Client: How does a binder grip a site where greasy rings and exposed backbone lie among charges of both signs? My target is a nuclear transport factor 2 family protein from Actinomycetes, and I have an 86-residue minibinder.

Target: MMTPEDQALALLSLTDRTAIHELVDRYAKVFDDRSFSAMLPTLFVPDGEIELPPGGHHGLEGMDDFHKDVMRPFGPTQHLFTNTLVDINGDRATFQANTHVTHTVLQEDGTTDDNNLFLAGGVLAGVTVRTTAGWRFQTVTLDVIWRQGDFGPPAQ

Starting binder: MSLLEKAEELIRKISKGERDERPYRRAFELYREFKKGEFSEEDRKRMKESLRYLAILIGWYAMDLEKDREVARELKEMGEEIRRDL

Folding the sequences together gives this model.
């Protein structure tokens, strides 16, 4: 039988875990919504570190422009961050999630073509920290395992 | 052509589906020329924006390459240098 103190600790663990899962899911949504300027400050600590497939970035300053540039070649996208594993140790946690991302690729006329997709599968991993405003990413790394497709029209 | 026009042309060329390393190496050459040159504050800002984006495009091209391949390592180092500096 769990004591009241044990129950309170279990509930805290569950709410922390749920908050960290939501943080990962919200980051996926931010990519698809392109809501970088508004939303990234709610996801990252001020000195957050990011390593995405085309490169890295340090801190909230310029973080929105970094993400805009990363996504600039693409039209509508769908980011699926799933199978998230979380290990909580006090006010810090590590996480790991599988990623499956579909990008449509923009043509010069602003349209997309169903036969010109850029697909990537990989692992999103990093560290989160508890702040007075809730959990935030301290570090995020996206490692690509596989990809299919390229930017723009096929080469001749 | 001005340096800015050259950077914008490289972006367009890459967006049309370039599949080799040549335009990315030219992008790094433009970055080095930018570092040596003098520009109005407005042109400097536009050059930084174009070169930052070219650095991202370098990274996208190199991301799929084996990390122990010489070309992949060289391109990643080029992109990182530009992003860190600009």
């Amino acid at each position: 039988m769990m004591t009241p103190e044990d129950q309170a600790l279990a509930l805290l663990s569950l709410t922390d875990r749920t908050a960290i899962h939501e943080l990962v899911d919200r980051y996926a949504k931010v990519f698809d919504d392109r809501s970088f300027s508004a939303m990234l400050p709610t996801l990252f600590v001020p000195d957050g570190e990011i390593e995405l497939p085309p490169g890295g970035h340090h801190g909230l300053e310029g973080m929105d422009d970094f993400h805009k540039d990363v996504m600039r070649p693409f039209g509508p996208t769908q980011h699926l961050f799933t199978n998230t594993l979380v290990d909580i140790n006090g006010d810090r946690a590590t996480f790991q999630a599988n990623t499956h991302v579909t990008h449509t690729v923009l043509q010069e006329d602003g349209t997309t073509d169903d036969n010109n997709l850029f697909l990537a599968g990989g692992v999103l991993a990093g560290v989160t920290v508890r702040t007075t405003a809730g959990w935030r990413f301290q570090t995020v790394t996206l490692d690509v395992i596989w990809r299919q497709g390229d930017f723009g029209p096929p080469a001749q | 052509m001005s340096l800015l026009e050259k950077a914008e042309e490289l972006i367009r060329k890459i967006s049309k589906g370039e599949r080799d390393e040549r335009p990315y190496r030219r992008a790094f050459e433009l970055y080095r020329e930018f570092k040596k040159g003098e520009f109005s504050e407005e042109d400097r800002k536009r050059m930084k924006e174009s070169l930052r984006y070219l650095a991202i495009l370098i990274g996208w091209y190199a991301m799929d390459l084996e990390k122990d391949r010489e070309v992949a390592r060289e391109l990643k180092e080029m992109g990182e240098e530009i992003r860190r500096d600009l």

Consultant: It has to cover nonpolar surface while finding partners for the polar groups it takes out of water. Every structure and binding outcome here is computed rather than measured.

Client: D64M: good idea or bad idea for binding?

Consultant: Good idea; predicted affinity rises. On binder helix 3, D64 forms a salt bridge with target R147. Methionine instead lies against target F118, R147, D150 and F151, with a backbone hydrogen bond to R147, while binder E66 takes over the salt bridge. The gain probably comes from covering aromatic surface while the charge stays paired. This becomes the working design.

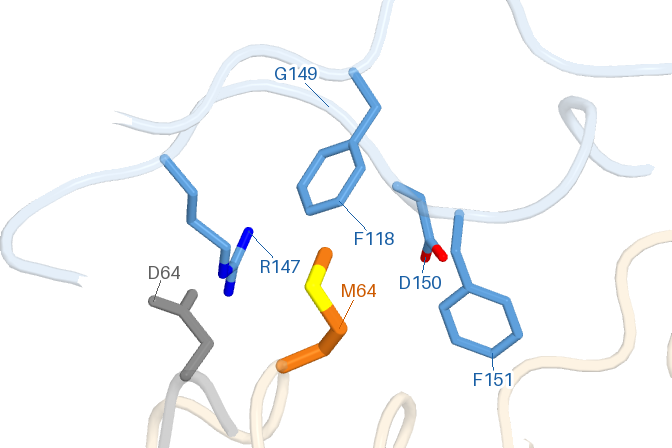
D64M beside target F118, R147 and F151, with the old side chain gray, the new one orange and target residues blue. In every panel, a dashed line is a polar contact in that particular model; the text counts only contacts that most of the models share.

Client: Would one expect the W60Y mutant to bind less well than the working design?

Consultant: No, comparable binding is expected. The smaller ring on helix 3 gives up target P53 and F118 but keeps P54, V70, F74, F151 and the hydrogen bond to V70's backbone, which apparently suffices. The working design keeps W60.

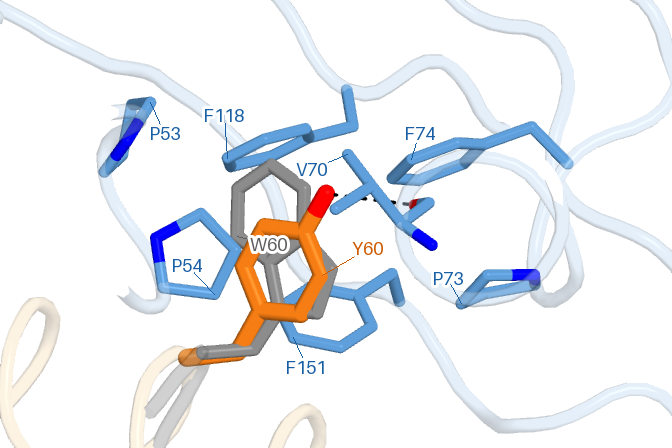
W60Y among target P53, P54, V70, F74, F118 and F151.

Client: Gain, loss or no change from A55Y?

Consultant: A predicted loss. This helix 3 alanine has no steady partner, whereas tyrosine reaches target G55 and hydrogen-bonds to G56's backbone. However, binder R19 and L57 lose contacts with the target loop carrying D150, F151 and P153, which may outweigh the additions.

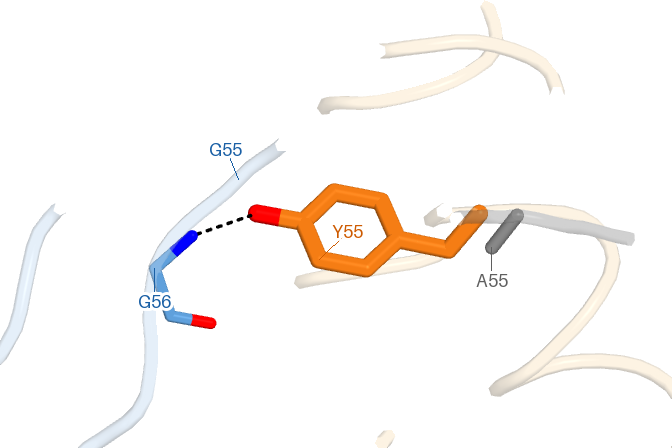
A55Y beside target G55 and G56.

Client: Tell me plainly whether G59T helps or harms.

Consultant: It harms predicted binding. The helix 3 glycine only grazes target P53 and P54. Threonine presses against P54 and hydrogen-bonds to its backbone, but binder W60 loses target P53. There may be too little room for a side chain.

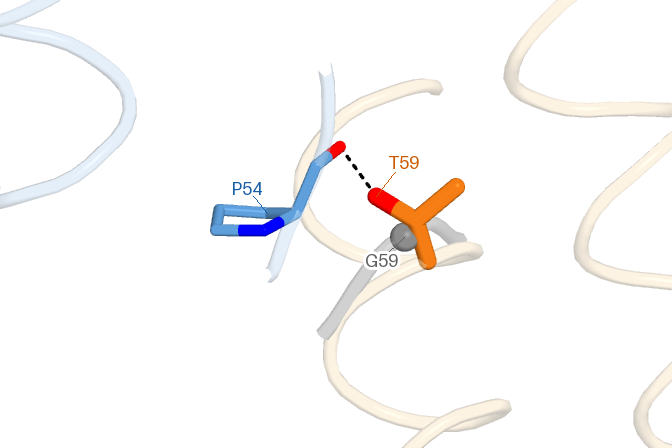
G59T beside target P54.

Client: Is predicted binding better after M64F, or not?

Consultant: Not better; it is predicted to be about the same. Phenylalanine keeps all of methionine's contacts, including target F118 and F151, so either large nonpolar group seems to serve. Binder M64 stays.

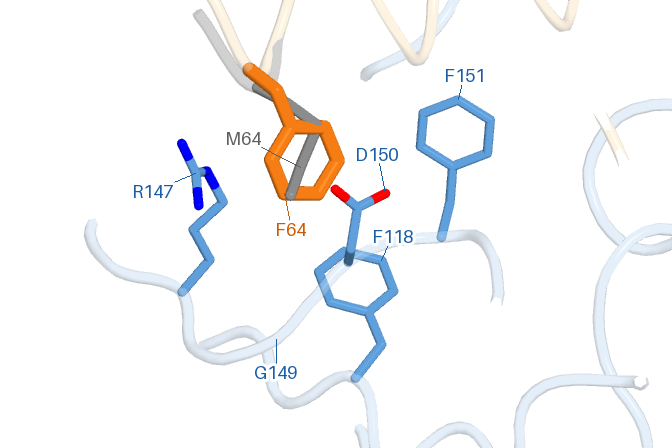
M64F beside target F118, R147, D150 and F151.

Client: Is K16R+G59W+W60F a good idea or a bad one?

Consultant: A bad one; modelled binding drops. On binder helix 1, R16 preserves the salt bridge to target E108. Binder W59 meets target P54 and G55, while binder I56 and R83 lose contacts there, suggesting crowding. Binder F60 has no donor for the hydrogen bond to target V70. The blame can't be apportioned.

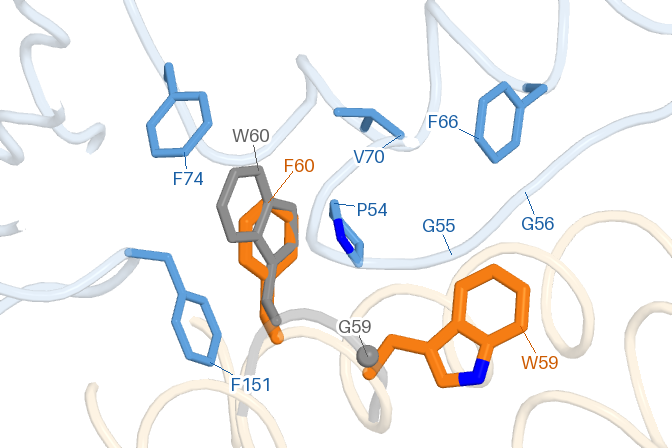
W60F and G59W near target P54, G55, V70 and F74.

Client: Is weaker binding predicted for I56Y+L57F+M64A?

Consultant: Yes, far weaker binding is predicted, and no reliable bound arrangement emerges. Binder I56 normally nestles among target P54, F66, D69 and V70, while binder L57 and M64 touch target F151. Enlarging two helix 3 side chains and trimming another could spoil that fit.

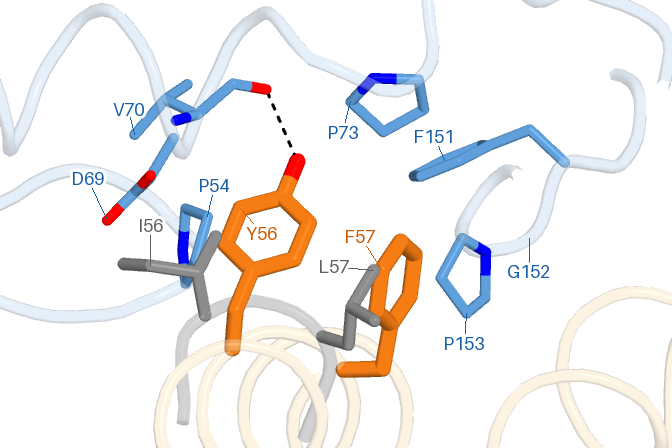
I56Y and L57F with target P54, D69, V70 and F151.

Client: Gain, loss or no change from G17D+I56M+R83L?

Consultant: A large predicted loss. Binder M56 keeps isoleucine's partners, and loop residue D17 settles against target A155. On helix 4, leucine cannot replace R83's hydrogen bonds to the target backbone at P54 and G56. Binder K16 also switches its salt bridge from target E108 to D150, which binder R19 releases. Any of these may contribute.

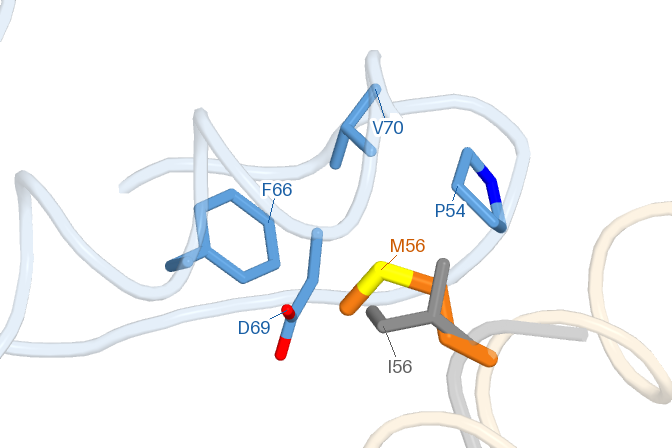
I56M among target P54, F66, D69 and V70.

Client: Plainly, does G59A help or harm?

Consultant: It harms, by prediction. Alanine rests on target P54, which glycine only brushes, and binder R83 loses its hydrogen bond to that proline's backbone. Together with threonine and tryptophan, this suggests that even a methyl crowds the spot.

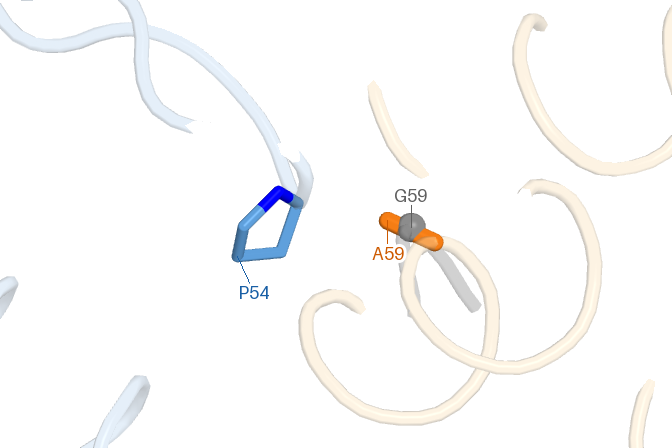
G59A beside target P54.

Client: Is modelled binding better after R52G+M64N+R83T?

Consultant: No, it is predicted to be far worse, and the binder shifts. Its position 52 is marginal to the interface either way. Binder N64 hydrogen-bonds to target R147 but abandons F118 and F151, and binder T83 loses arginine's bonds to the target backbone. Two anchors probably weaken together.

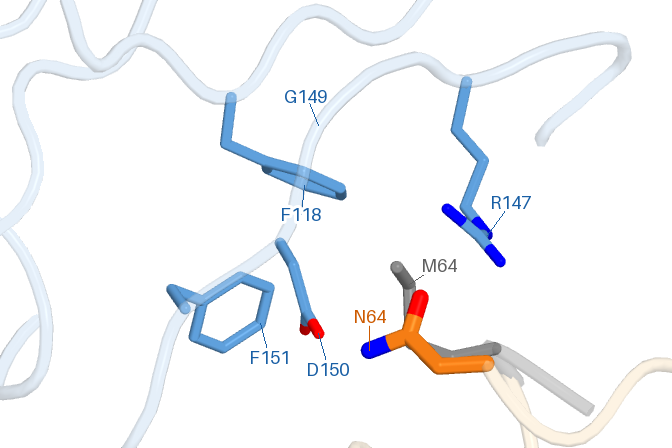
M64N with target F118, R147 and F151.

Client: W60Y+E80R+R83Q: good idea or bad?

Consultant: Good idea; computed affinity rises. On binder helix 4, E80 sits near the like charge of target E51, whereas R80 forms a salt bridge with it and touches target G55. Binder Q83 keeps the hydrogen bonds to target P54 and G56, and binder Y60 keeps the one to target V70. Since W60Y alone is predicted to be neutral, the charge reversal is a plausible contributor, though this mutant doesn't isolate it. All three changes join the working design.

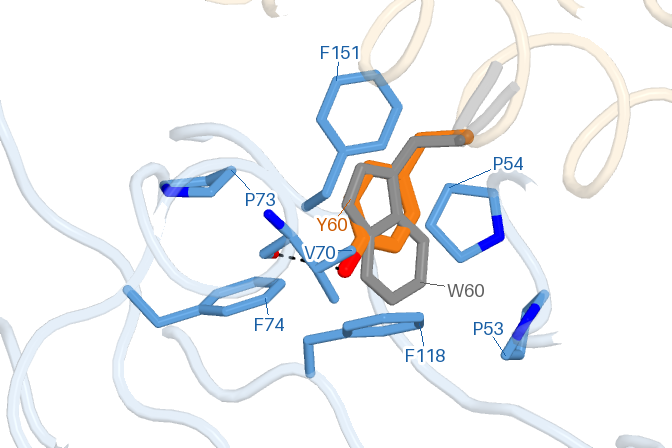
W60Y among target P54, V70, F74 and F151.

Client: Would one expect R12G+I56E+R80K to bind less well?

Consultant: Yes, far weaker binding is predicted, with no dependable placement on the target. Binder R12 has no steady contact, though glycine may loosen helix 1, and K80 remains positive. I suspect binder E56, which would bring an acid into a largely greasy patch beside target D69.

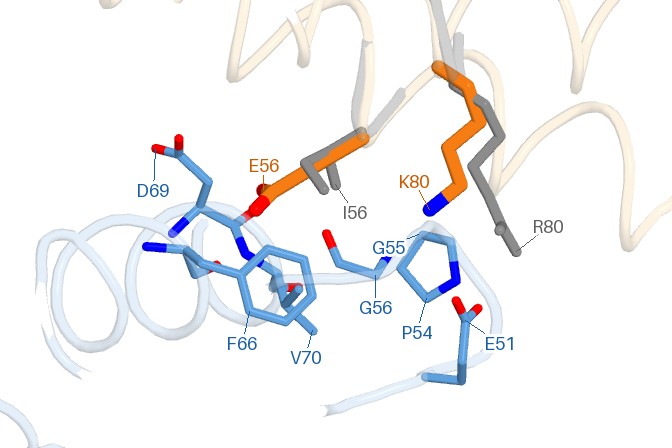
I56E and R80K laid onto the earlier design's pose, near target E51, F66, D69 and V70.

Client: Gain, loss or no change from S15A+Y60W+M64D?

Consultant: A modelled loss. Binder position 15 only skims target P153 either way, and binder W60 regains target P53 and F118. Binder D64 pairs with target R147 but surrenders methionine's aromatic contacts, the likeliest cost given the earlier single changes. Binder K16 also loses its salt bridge.

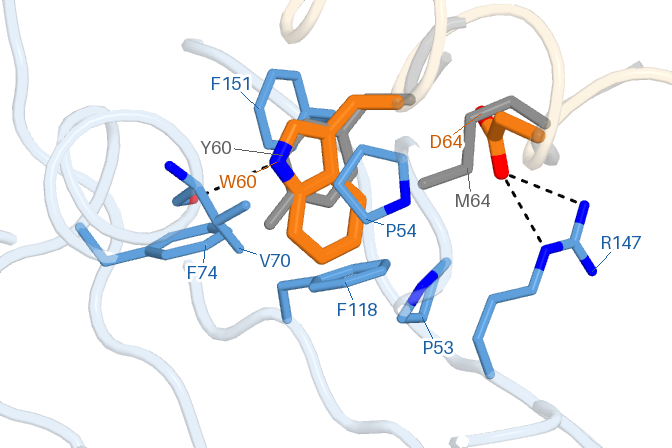
Y60W and M64D with target V70, F118, R147 and F151.

Client: Tell me whether L57V+M63P+M64D helps or harms.

Consultant: It harms predicted binding greatly, and the binder moves. Its V57 still touches target F151, but proline loses M63's hold on target P53 and F118 and may distort helix 3. Aspartate again trades aromatic contacts for a salt bridge to target R147.

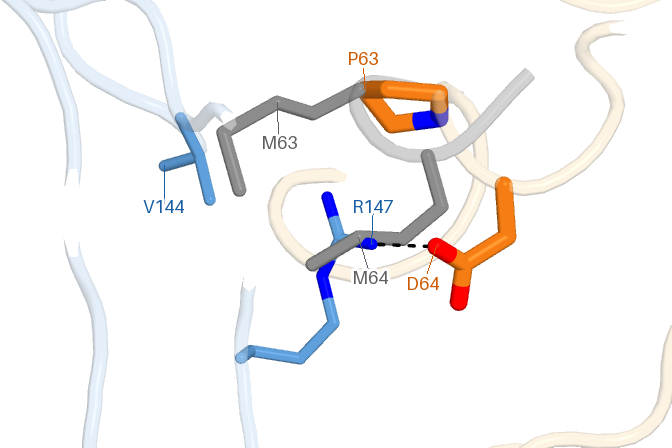
M64D and M63P near target V144 and R147, with the old binder laid onto the new pose.

Client: Is computed binding better after R80Q, or not?

Consultant: Not better; it is predicted to be worse. Neutral glutamine scarcely reaches target E51, losing both the salt bridge and the contact with G55. Binder R19 and L57 lose some packing too. This single change supports a role for arginine's charge.

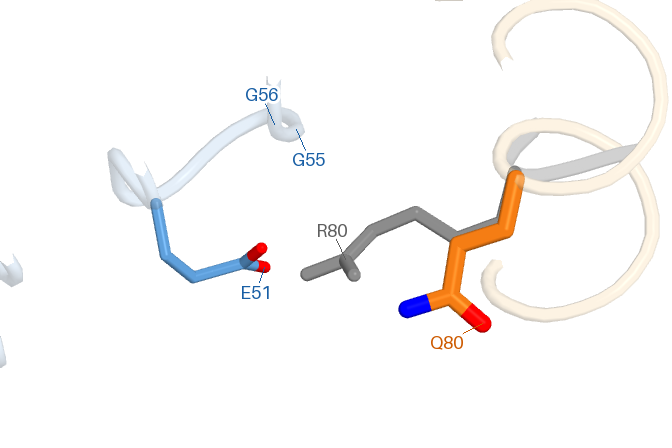
R80Q near target E51, G55 and G56.

Client: What about R19L+I56R+E66S, good idea or bad?

Consultant: Bad; predicted binding drops sharply, and the complex is too uncertain to read new contacts from. The changes remove the binder loop charges that pair with target D150 and R147, and put a charge where isoleucine meets target F66 and V70. Each could hurt.

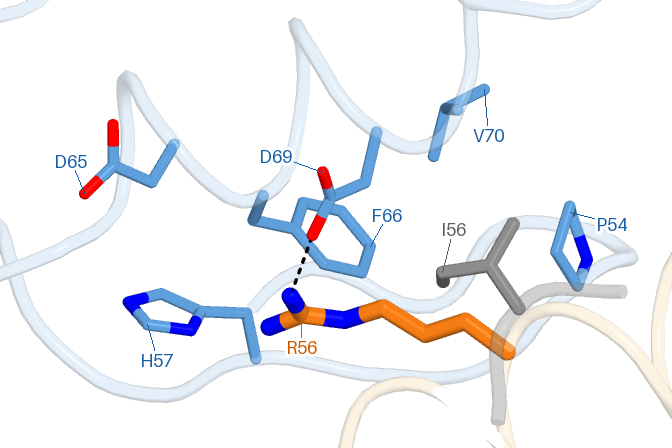
I56R with target P54, F66, D69 and V70.

Client: Is the K16M+Y53R+R80D mutant expected to bind less well than the working design?

Consultant: Yes, much weaker binding is predicted. Methionine loses binder K16's salt bridge to target E108. On helix 3, binder Y53 lies against target D69 and R72, whereas arginine sets like charges together at R72. Binder D80 does the same at target E51, and a new bridge from binder K76 to E51 apparently cannot compensate.

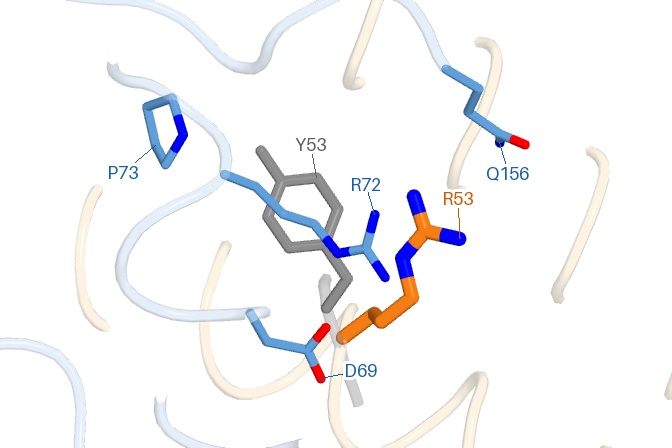
Y53R near target D69, R72 and P73.

Client: Which design comes out best overall?

Consultant: The one carrying W60Y+D64M+E80R+R83Q, predicted to bind far better than the start, with a confidently modelled interface.

Final binder: MSLLEKAEELIRKISKGERDERPYRRAFELYREFKKGEFSEEDRKRMKESLRYLAILIGYYAMMLEKDREVARELKEMGREIQRDL

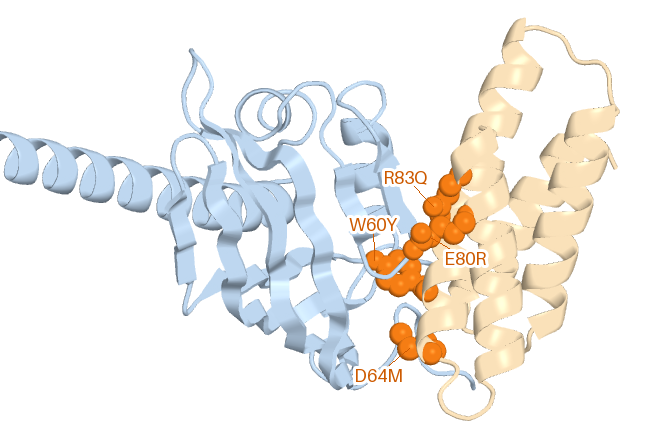
The final complex, with the target pale blue, the binder pale orange and side chains that differ from the start as orange spheres.

Client: So what does this target want from a binder?

Consultant: The predictions favor a largely nonpolar face on binder helix 3. That means isoleucine at 56 against target F66 and V70, tyrosine or tryptophan at 60 to pack and donate a hydrogen bond, methionine at 63, and methionine or phenylalanine at 64 over target F118 and F151. Glycine suits binder position 59, close to target P54.

Around that face, they favor arginine at binder 80 opposite target E51, and glutamine or arginine at binder 83 to bond with the target backbone. Binder K16, R19 and E66 pair with target E108, D150 and R147 respectively.

They disfavor tyrosine at binder 55, added bulk at 59 and aspartate at 64. On the less certain evidence of combined changes, they also disfavor charge or a large ring at 56, proline at 63, leucine or threonine at 83, and like charges facing target E51 or R72.